Scientist: A phenylalanine sits in a loop of this bacterial DUF4145 domain-containing protein, beside a glutamate-rich helix. That site is the target for a nanobody, with both chains numbered sequentially.

Target: MIRRLIETLIIESFEKNNISHTIKNQTGDFFYLSDLISKTLTESSWNLSRNARQALPKLKDIGDKSAHSRRFNAVRNDIDKINPQIRVVVQELVYLAGLK

Starting nanobody: QVQLVESGGGLVQAGGSLRLSCAASGRTDSLKRVGWFRQAPGKEREIVGAIWLRDGDPYYADSVRGRVTISRDYAQNTVYLQMNSLKPEDTAVYYCAAIENYTIGGGSAQENYDYWGQGTQVTVSS

Predicted complex (target, then binder):
Amino acid sequence: MIRRLIETLIIESFEKNNISHTIKNQTGDFFYLSDLISKTLTESSWNLSRNARQALPKLKDIGDKSAHSRRFNAVRNDIDKINPQIRVVVQELVYLAGLK
Amino acid sequence: QVQLVESGGGLVQAGGSLRLSCAASGRTDSLKRVGWFRQAPGKEREIVGAIWLRDGDPYYADSVRGRVTISRDYAQNTVYLQMNSLKPEDTAVYYCAAIENYTIGGGSAQENYDYWGQGTQVTVSS
């Protein structure tokens, strides 16, 4: 569930900084992962590390088929092989959310 | 787990007001959003409104906009639905529901809600 982890950490980062209103649509629902990443990259309340700035855009379509695909386990193995970029993003977001 | 109990339903004349309460008990610190739904006889259950518990950010369905207010009493783990200018078409069973984790997409989609109360009847006479 890497997609939900990244989504949750982004939401927690915006909540920690009291700016979560900027990542909700008109009905009060949070944006999907791609838009959450775009907002994270452009948010002026923080300065992302170079590694996080480079890794975040690569995750915009991660898991697009994960909730739909009956072959999720095979896709999960592929996700594990890209762990270094996921790890960099997760570490950055944990810091921004104040969870460390 | 979490238990939700609605109260405050009853019979009220058209034009009147009613405040429903949703009391939450159990492990309530994990709850993120509370929604109010209603189901009139012969109709599908529909959203009335929802509120994010952390910041109090509400959403109201168009059918009730301007006539309802959702609020939270943090100290009592209670969410309220204040309904004013009630009409006979507001007659329904009203349910509160809660979401434990952040959901992406619709707070109006009842399948996204993890916990449900038993419902309270509201009857608006003409």

Colleague: The structures and binding effects are all computed estimates, which experiments would have to confirm. Each mutant is compared with the best design so far, the parent.

Scientist: Binder G106, in CDR3, grazes target D29. What does G106E do?

Colleague: It scores above the start and becomes the parent. E106 only brushes target D29 and Y32, so the benefit may be indirect: binder Y102 gains packing on target T8 and a hydrogen bond to E12, while binder T103 hydrogen-bonds to target D29.

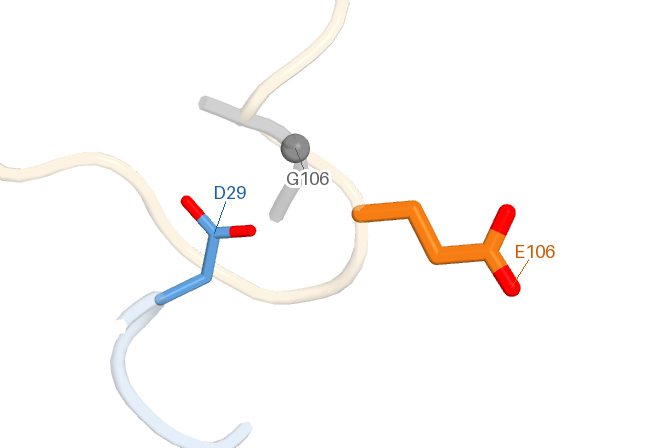
G106E near target D29, with the old residue gray, the new orange and the target blue. The close-ups each come from a single predicted structure, whose polar contacts are dashed; the text goes by what most predictions agree on, which may be fewer bonds.

Scientist: And R33Q/R54L/Y59L/G105N? Binder R33 forms a salt bridge with target D29, R54 pairs with target E12 and E15, Y59 rests on target T27, and G105 makes backbone hydrogen bonds with target N25 and F30.

Colleague: That scores far below the parent, with no reliable pose. Lost charge pairs or a strained loop could be responsible, but no substitution is isolated.

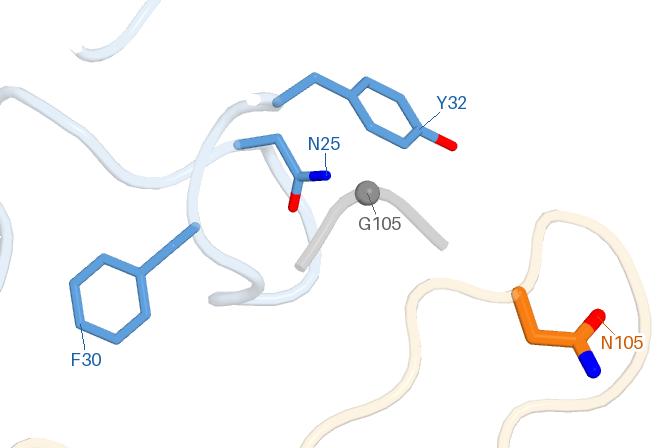
G105N overlaid on the parent's pose, near target N25, F30 and Y32.

Scientist: Binder D57, in CDR2, forms a salt bridge with target K24. What about D57S?

Colleague: It scores below the parent. Serine still hydrogen-bonds to that lysine, suggesting that the negative charge itself helps.

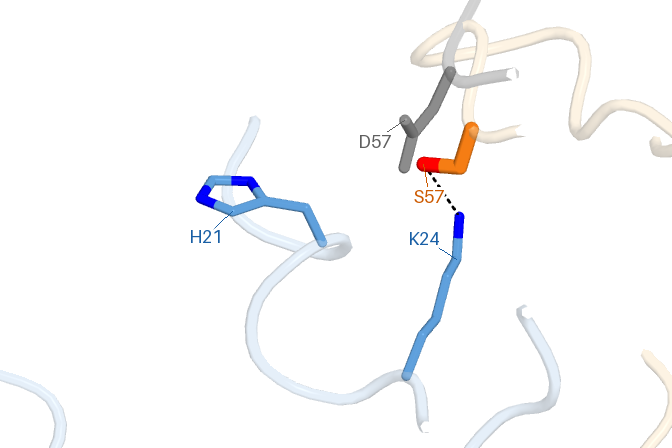
D57S beside target H21 and K24.

Scientist: R54G/Y59Q changes the CDR2 arginine paired with target E12 and E15, and the tyrosine against target T27. How does it fare?

Colleague: It scores above the parent, and both substitutions carry forward. G54 hardly reaches target E15, while Q59 lies against target G28. With salt bridges and hydrogen bonds lost, the contacts don't explain the gain.

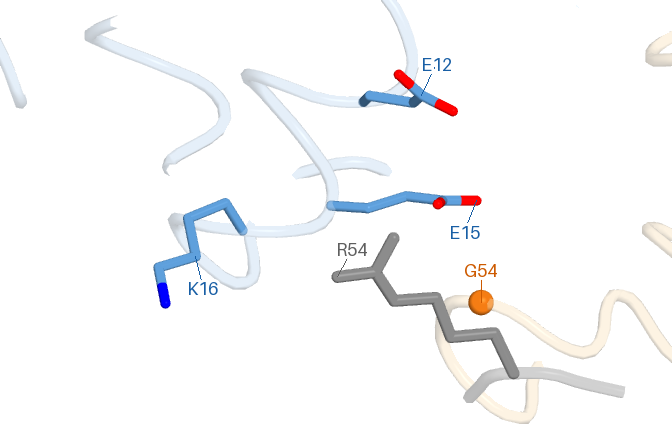
R54G with target E12, E15 and K16.

Scientist: In CDR3, binder I104 leans on target E7 and Y32. What happens with I104D?

Colleague: The mutant scores far below the parent and cannot be placed with confidence. In this parent, trading nonpolar packing for a negative charge near target E7 may be costly.

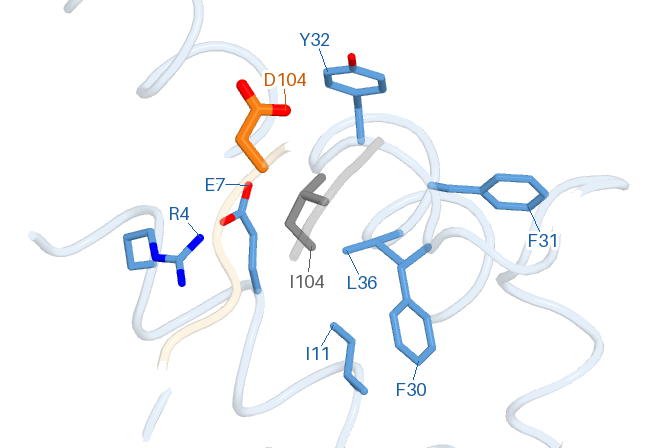
I104D overlaid on the parent's pose, near target R4, E7 and Y32.

Scientist: D55R/I104Y changes that isoleucine along with binder D55, which pairs with target K24 and hydrogen-bonds to S20, close to the like-charged E15.

Colleague: This scores far below the parent, without a dependable pose. Arginine may repel target K24, and tyrosine may fit poorly where isoleucine sits.

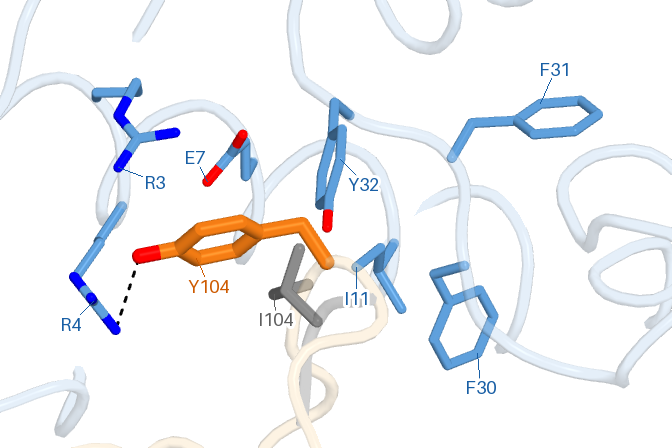
I104Y among target R4, E7, F30 and Y32.

Scientist: What of Q59Y/Y102R/T103S/I104M? Binder Y102, in CDR3, nestles among target T8, I11, E12, E15 and F30, hydrogen-bonding to E15. Binder Q59 meets target G28, T103 skims target F30, and I104 contacts target E7 and Y32.

Colleague: Together they score far below the parent. R102 keeps target T8 and I11 and pairs with E15, but loses F30. Binder Y59 returns to target T27, while S103 and M104 make only glancing contacts. The new salt bridge probably cannot repay the lost packing.

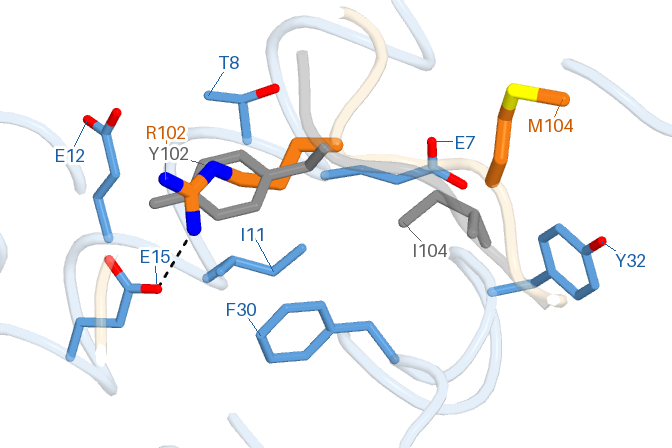
Y102R and I104M with target I11, E15, F30 and Y32.

Scientist: And D55E/G107F? Binder D55 holds target S20 and K24, while G107 just reaches target D29.

Colleague: It scores far below the parent, and its placement is uncertain. The charge is preserved, so the longer acid or the bulky ring may be the trouble.

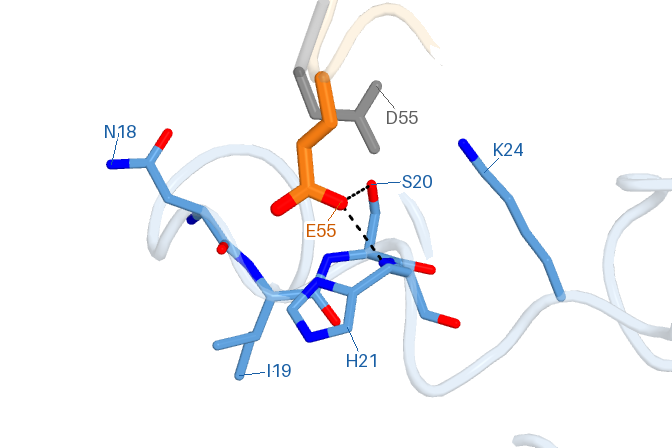
D55E near target S20, H21 and K24.

Scientist: Q59N/Y102L alters the glutamine on target G28 and the tyrosine between the target's helix and F30.

Colleague: The pair scores below the parent. N59 adds a hydrogen bond to the backbone of target T27. L102 retains target T8, I11 and F30 but loses E12 and E15, so leucine seems to do only part of tyrosine's job.

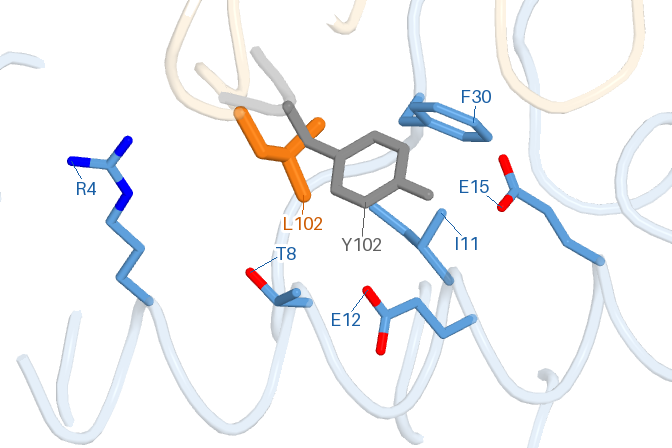
Y102L among target T8, I11, E15 and F30.

Scientist: How about I99G/I104D/G107S/A109K, all in CDR3? Binder I99 and A109 have no lasting target contact, I104 sits against target E7 and Y32, and G107 grazes target D29.

Colleague: It scores above the parent and replaces it. The pose shifts: D104 forms a salt bridge with target R4, binder S107 and Q59 hydrogen-bond to target D29, and T103 bonds to target E7. Binder K32 and R33 lose their salt bridges. Since I104D alone scores far below its parent, the accompanying substitutions probably help the aspartate reach a positive partner.

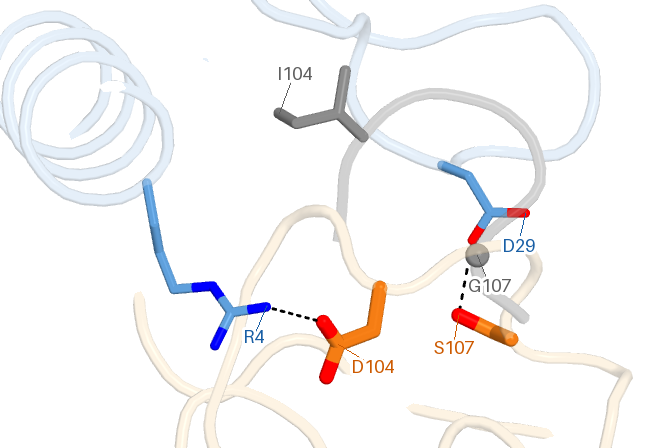
I104D and G107S near target R4 and D29, with the old binder overlaid on the new pose.

Scientist: Consider W52V/G54N/D55L/N101A. Binder W52 covers target F30 and hydrogen-bonds to the G28 backbone. Binder G54 skims target E15, D55 holds target S20 and K24, and N101 rests on target R4.

Colleague: That scores far below the parent, with no convincing pose. Valine likely cannot replace the broad ring, nor leucine the polar bonds, though the effects are inseparable here.

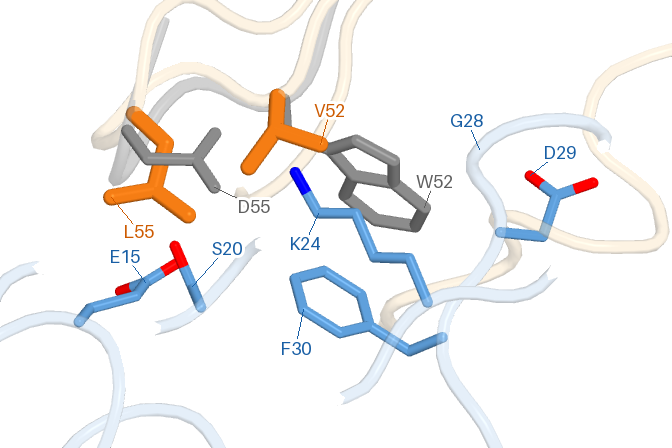
D55L and W52V overlaid on the parent's pose, near target S20, K24 and F30.

Scientist: What about just G54P/D55S, at the glycine near target E15 and the aspartate on target S20 and K24?

Colleague: It scores far below the parent and has no settled placement. Proline may distort CDR2, and serine cannot keep the salt bridge.

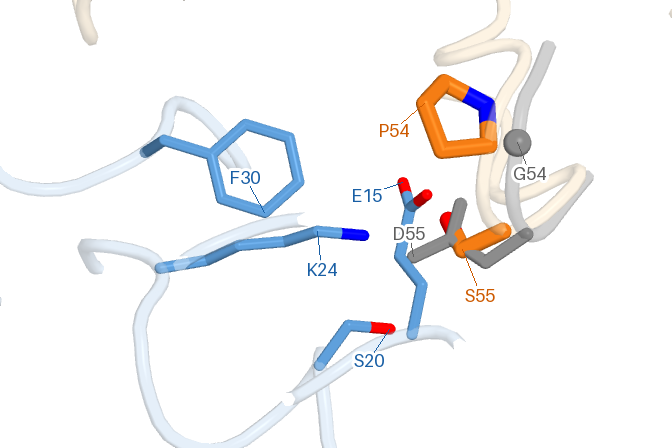
D55S and G54P overlaid on the parent's pose, near target E15, S20 and K24.

Scientist: Y102K/G105A replaces the tyrosine against target I11, E15 and F30, and a glycine brushing target Y32.

Colleague: This mutant scores far below the parent, leaving the pose unresolved. Lysine probably fills the ring's space poorly, and alanine may restrict the loop.

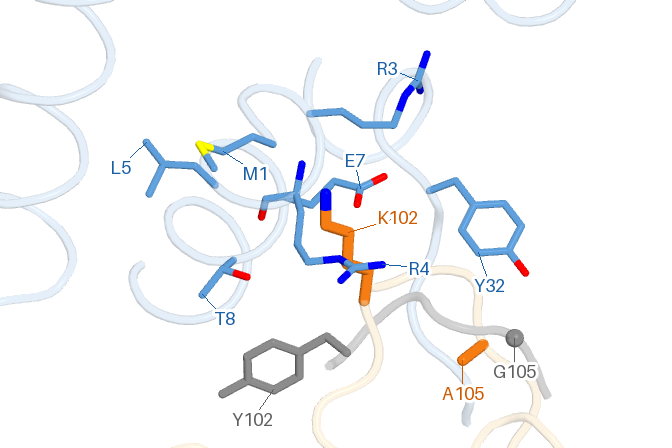
Y102K and G105A overlaid on the parent's pose, near target R4, T8 and Y32.

Scientist: Binder K32, in CDR1, lightly contacts target E12, and N101 lies on target R4. How does K32G/N101D do?

Colleague: It scores far below the parent, with no trustworthy pose. Both substitutions make the binder more negative, which may suit the acidic helix poorly despite target R4.

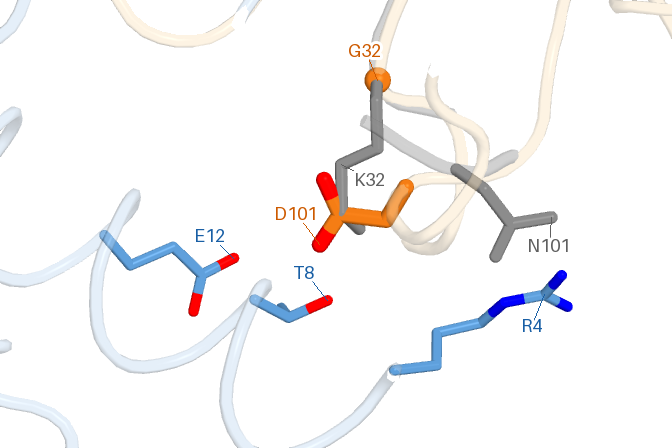
N101D and K32G overlaid on the parent's pose, near target R4, T8 and E12.

Scientist: And N101R/Y102E/D104K/G105R? Binder N101 and D104 engage target R4, Y102 spans the target's helix and F30, and G105 grazes target Y32.

Colleague: The combination scores far below the parent, and no clear pose emerges. Repulsion is plausible, with positive side chains near target R4 and glutamate near target E12 and E15.

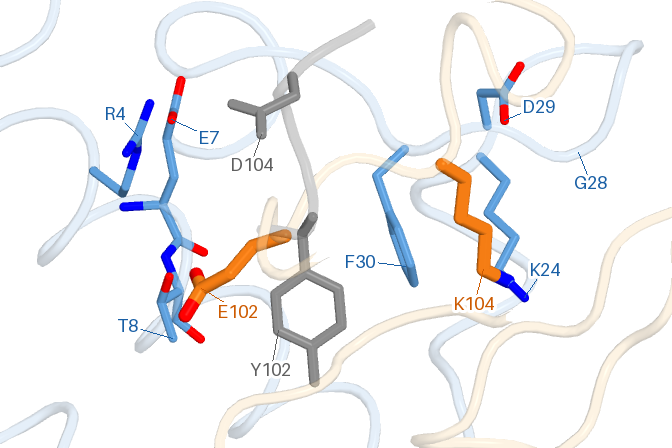
Y102E and D104K overlaid on the parent's pose, near target R4, E7 and F30.

Scientist: K32N/Q59L changes the lysine near target E12 and the glutamine hydrogen-bonded to target D29 and the G28 backbone.

Colleague: It scores far below the parent, without a reliable placement. Leucine's side chain cannot make those bonds, though losing the lysine may also matter.

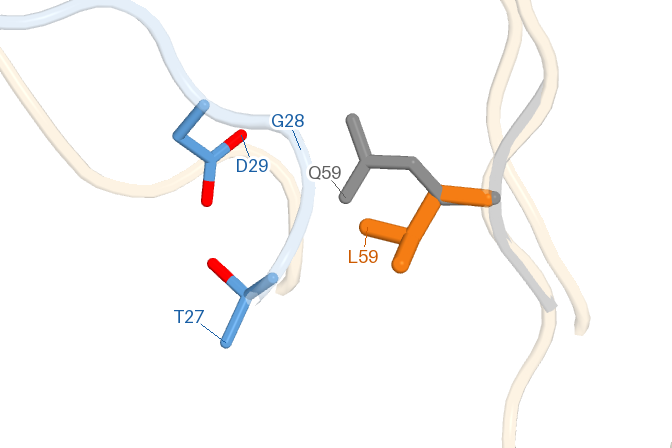
Q59L overlaid on the parent's pose, near target T27, G28 and D29.

Scientist: What does D55W/G105L do, given binder D55's bonds to target S20 and K24, and G105's light touch on target Y32?

Colleague: It scores far below the parent and sits differently. W55 meets target R4, L5 and T8, while L105 meets target I82, R87 and V90. This new packing apparently cannot replace the parent's interface.

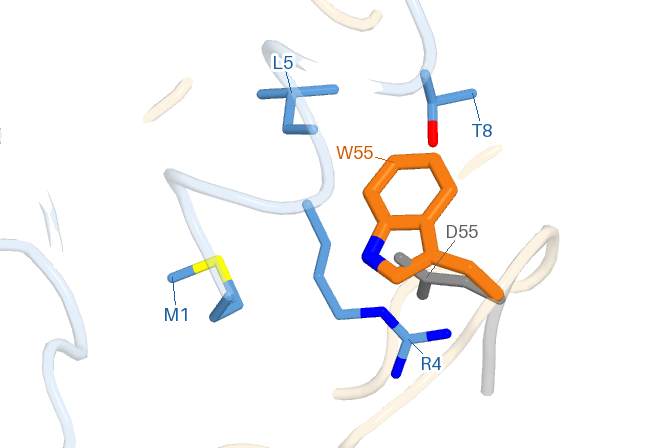
D55W near target R4, L5 and T8, with the old binder overlaid on the new pose.

Scientist: Which design comes out best overall?

Colleague: The one carrying R54G/Y59Q/I99G/I104D/G106E/G107S/A109K. It scores far above the start, with a confidently predicted interface.

Final nanobody: QVQLVESGGGLVQAGGSLRLSCAASGRTDSLKRVGWFRQAPGKEREIVGAIWLGDGDPQYADSVRGRVTISRDYAQNTVYLQMNSLKPEDTAVYYCAAGENYTDGESSKQENYDYWGQGTQVTVSS

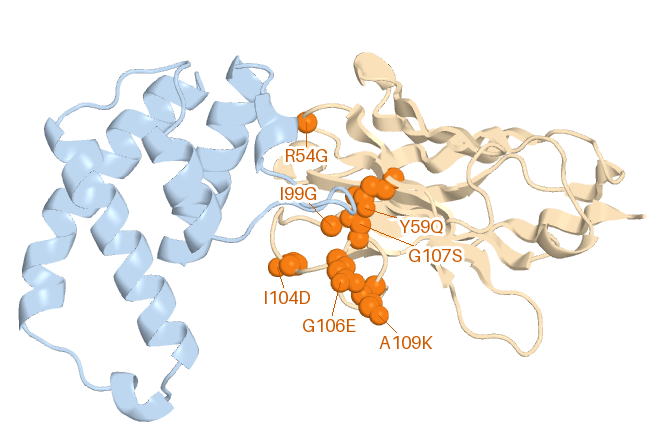
The final complex, with the target pale blue, the binder pale orange and side chains that differ from the start as orange spheres.

Scientist: So what does this target want from a binder?

Colleague: The predictions favor aromatic rings around target F30: binder W52, and Y102, which also lies along the helix and hydrogen-bonds to target E15. They favor short acids at binder 55 and 57, facing target K24, and hydrogen-bonding side chains at 59 and 107 for target D29 and at 103 for target E7. Binder N101 and D104 meet target R4, but that aspartate is favored only alongside its companion CDR3 substitutions.

They argue against a charged side chain at binder 102, replacing D55, or enlarging G105, though that evidence comes from combined substitutions. Nor is every salt bridge worth preserving: the best design gives up several, so each charge needs judging together with the loop that positions it.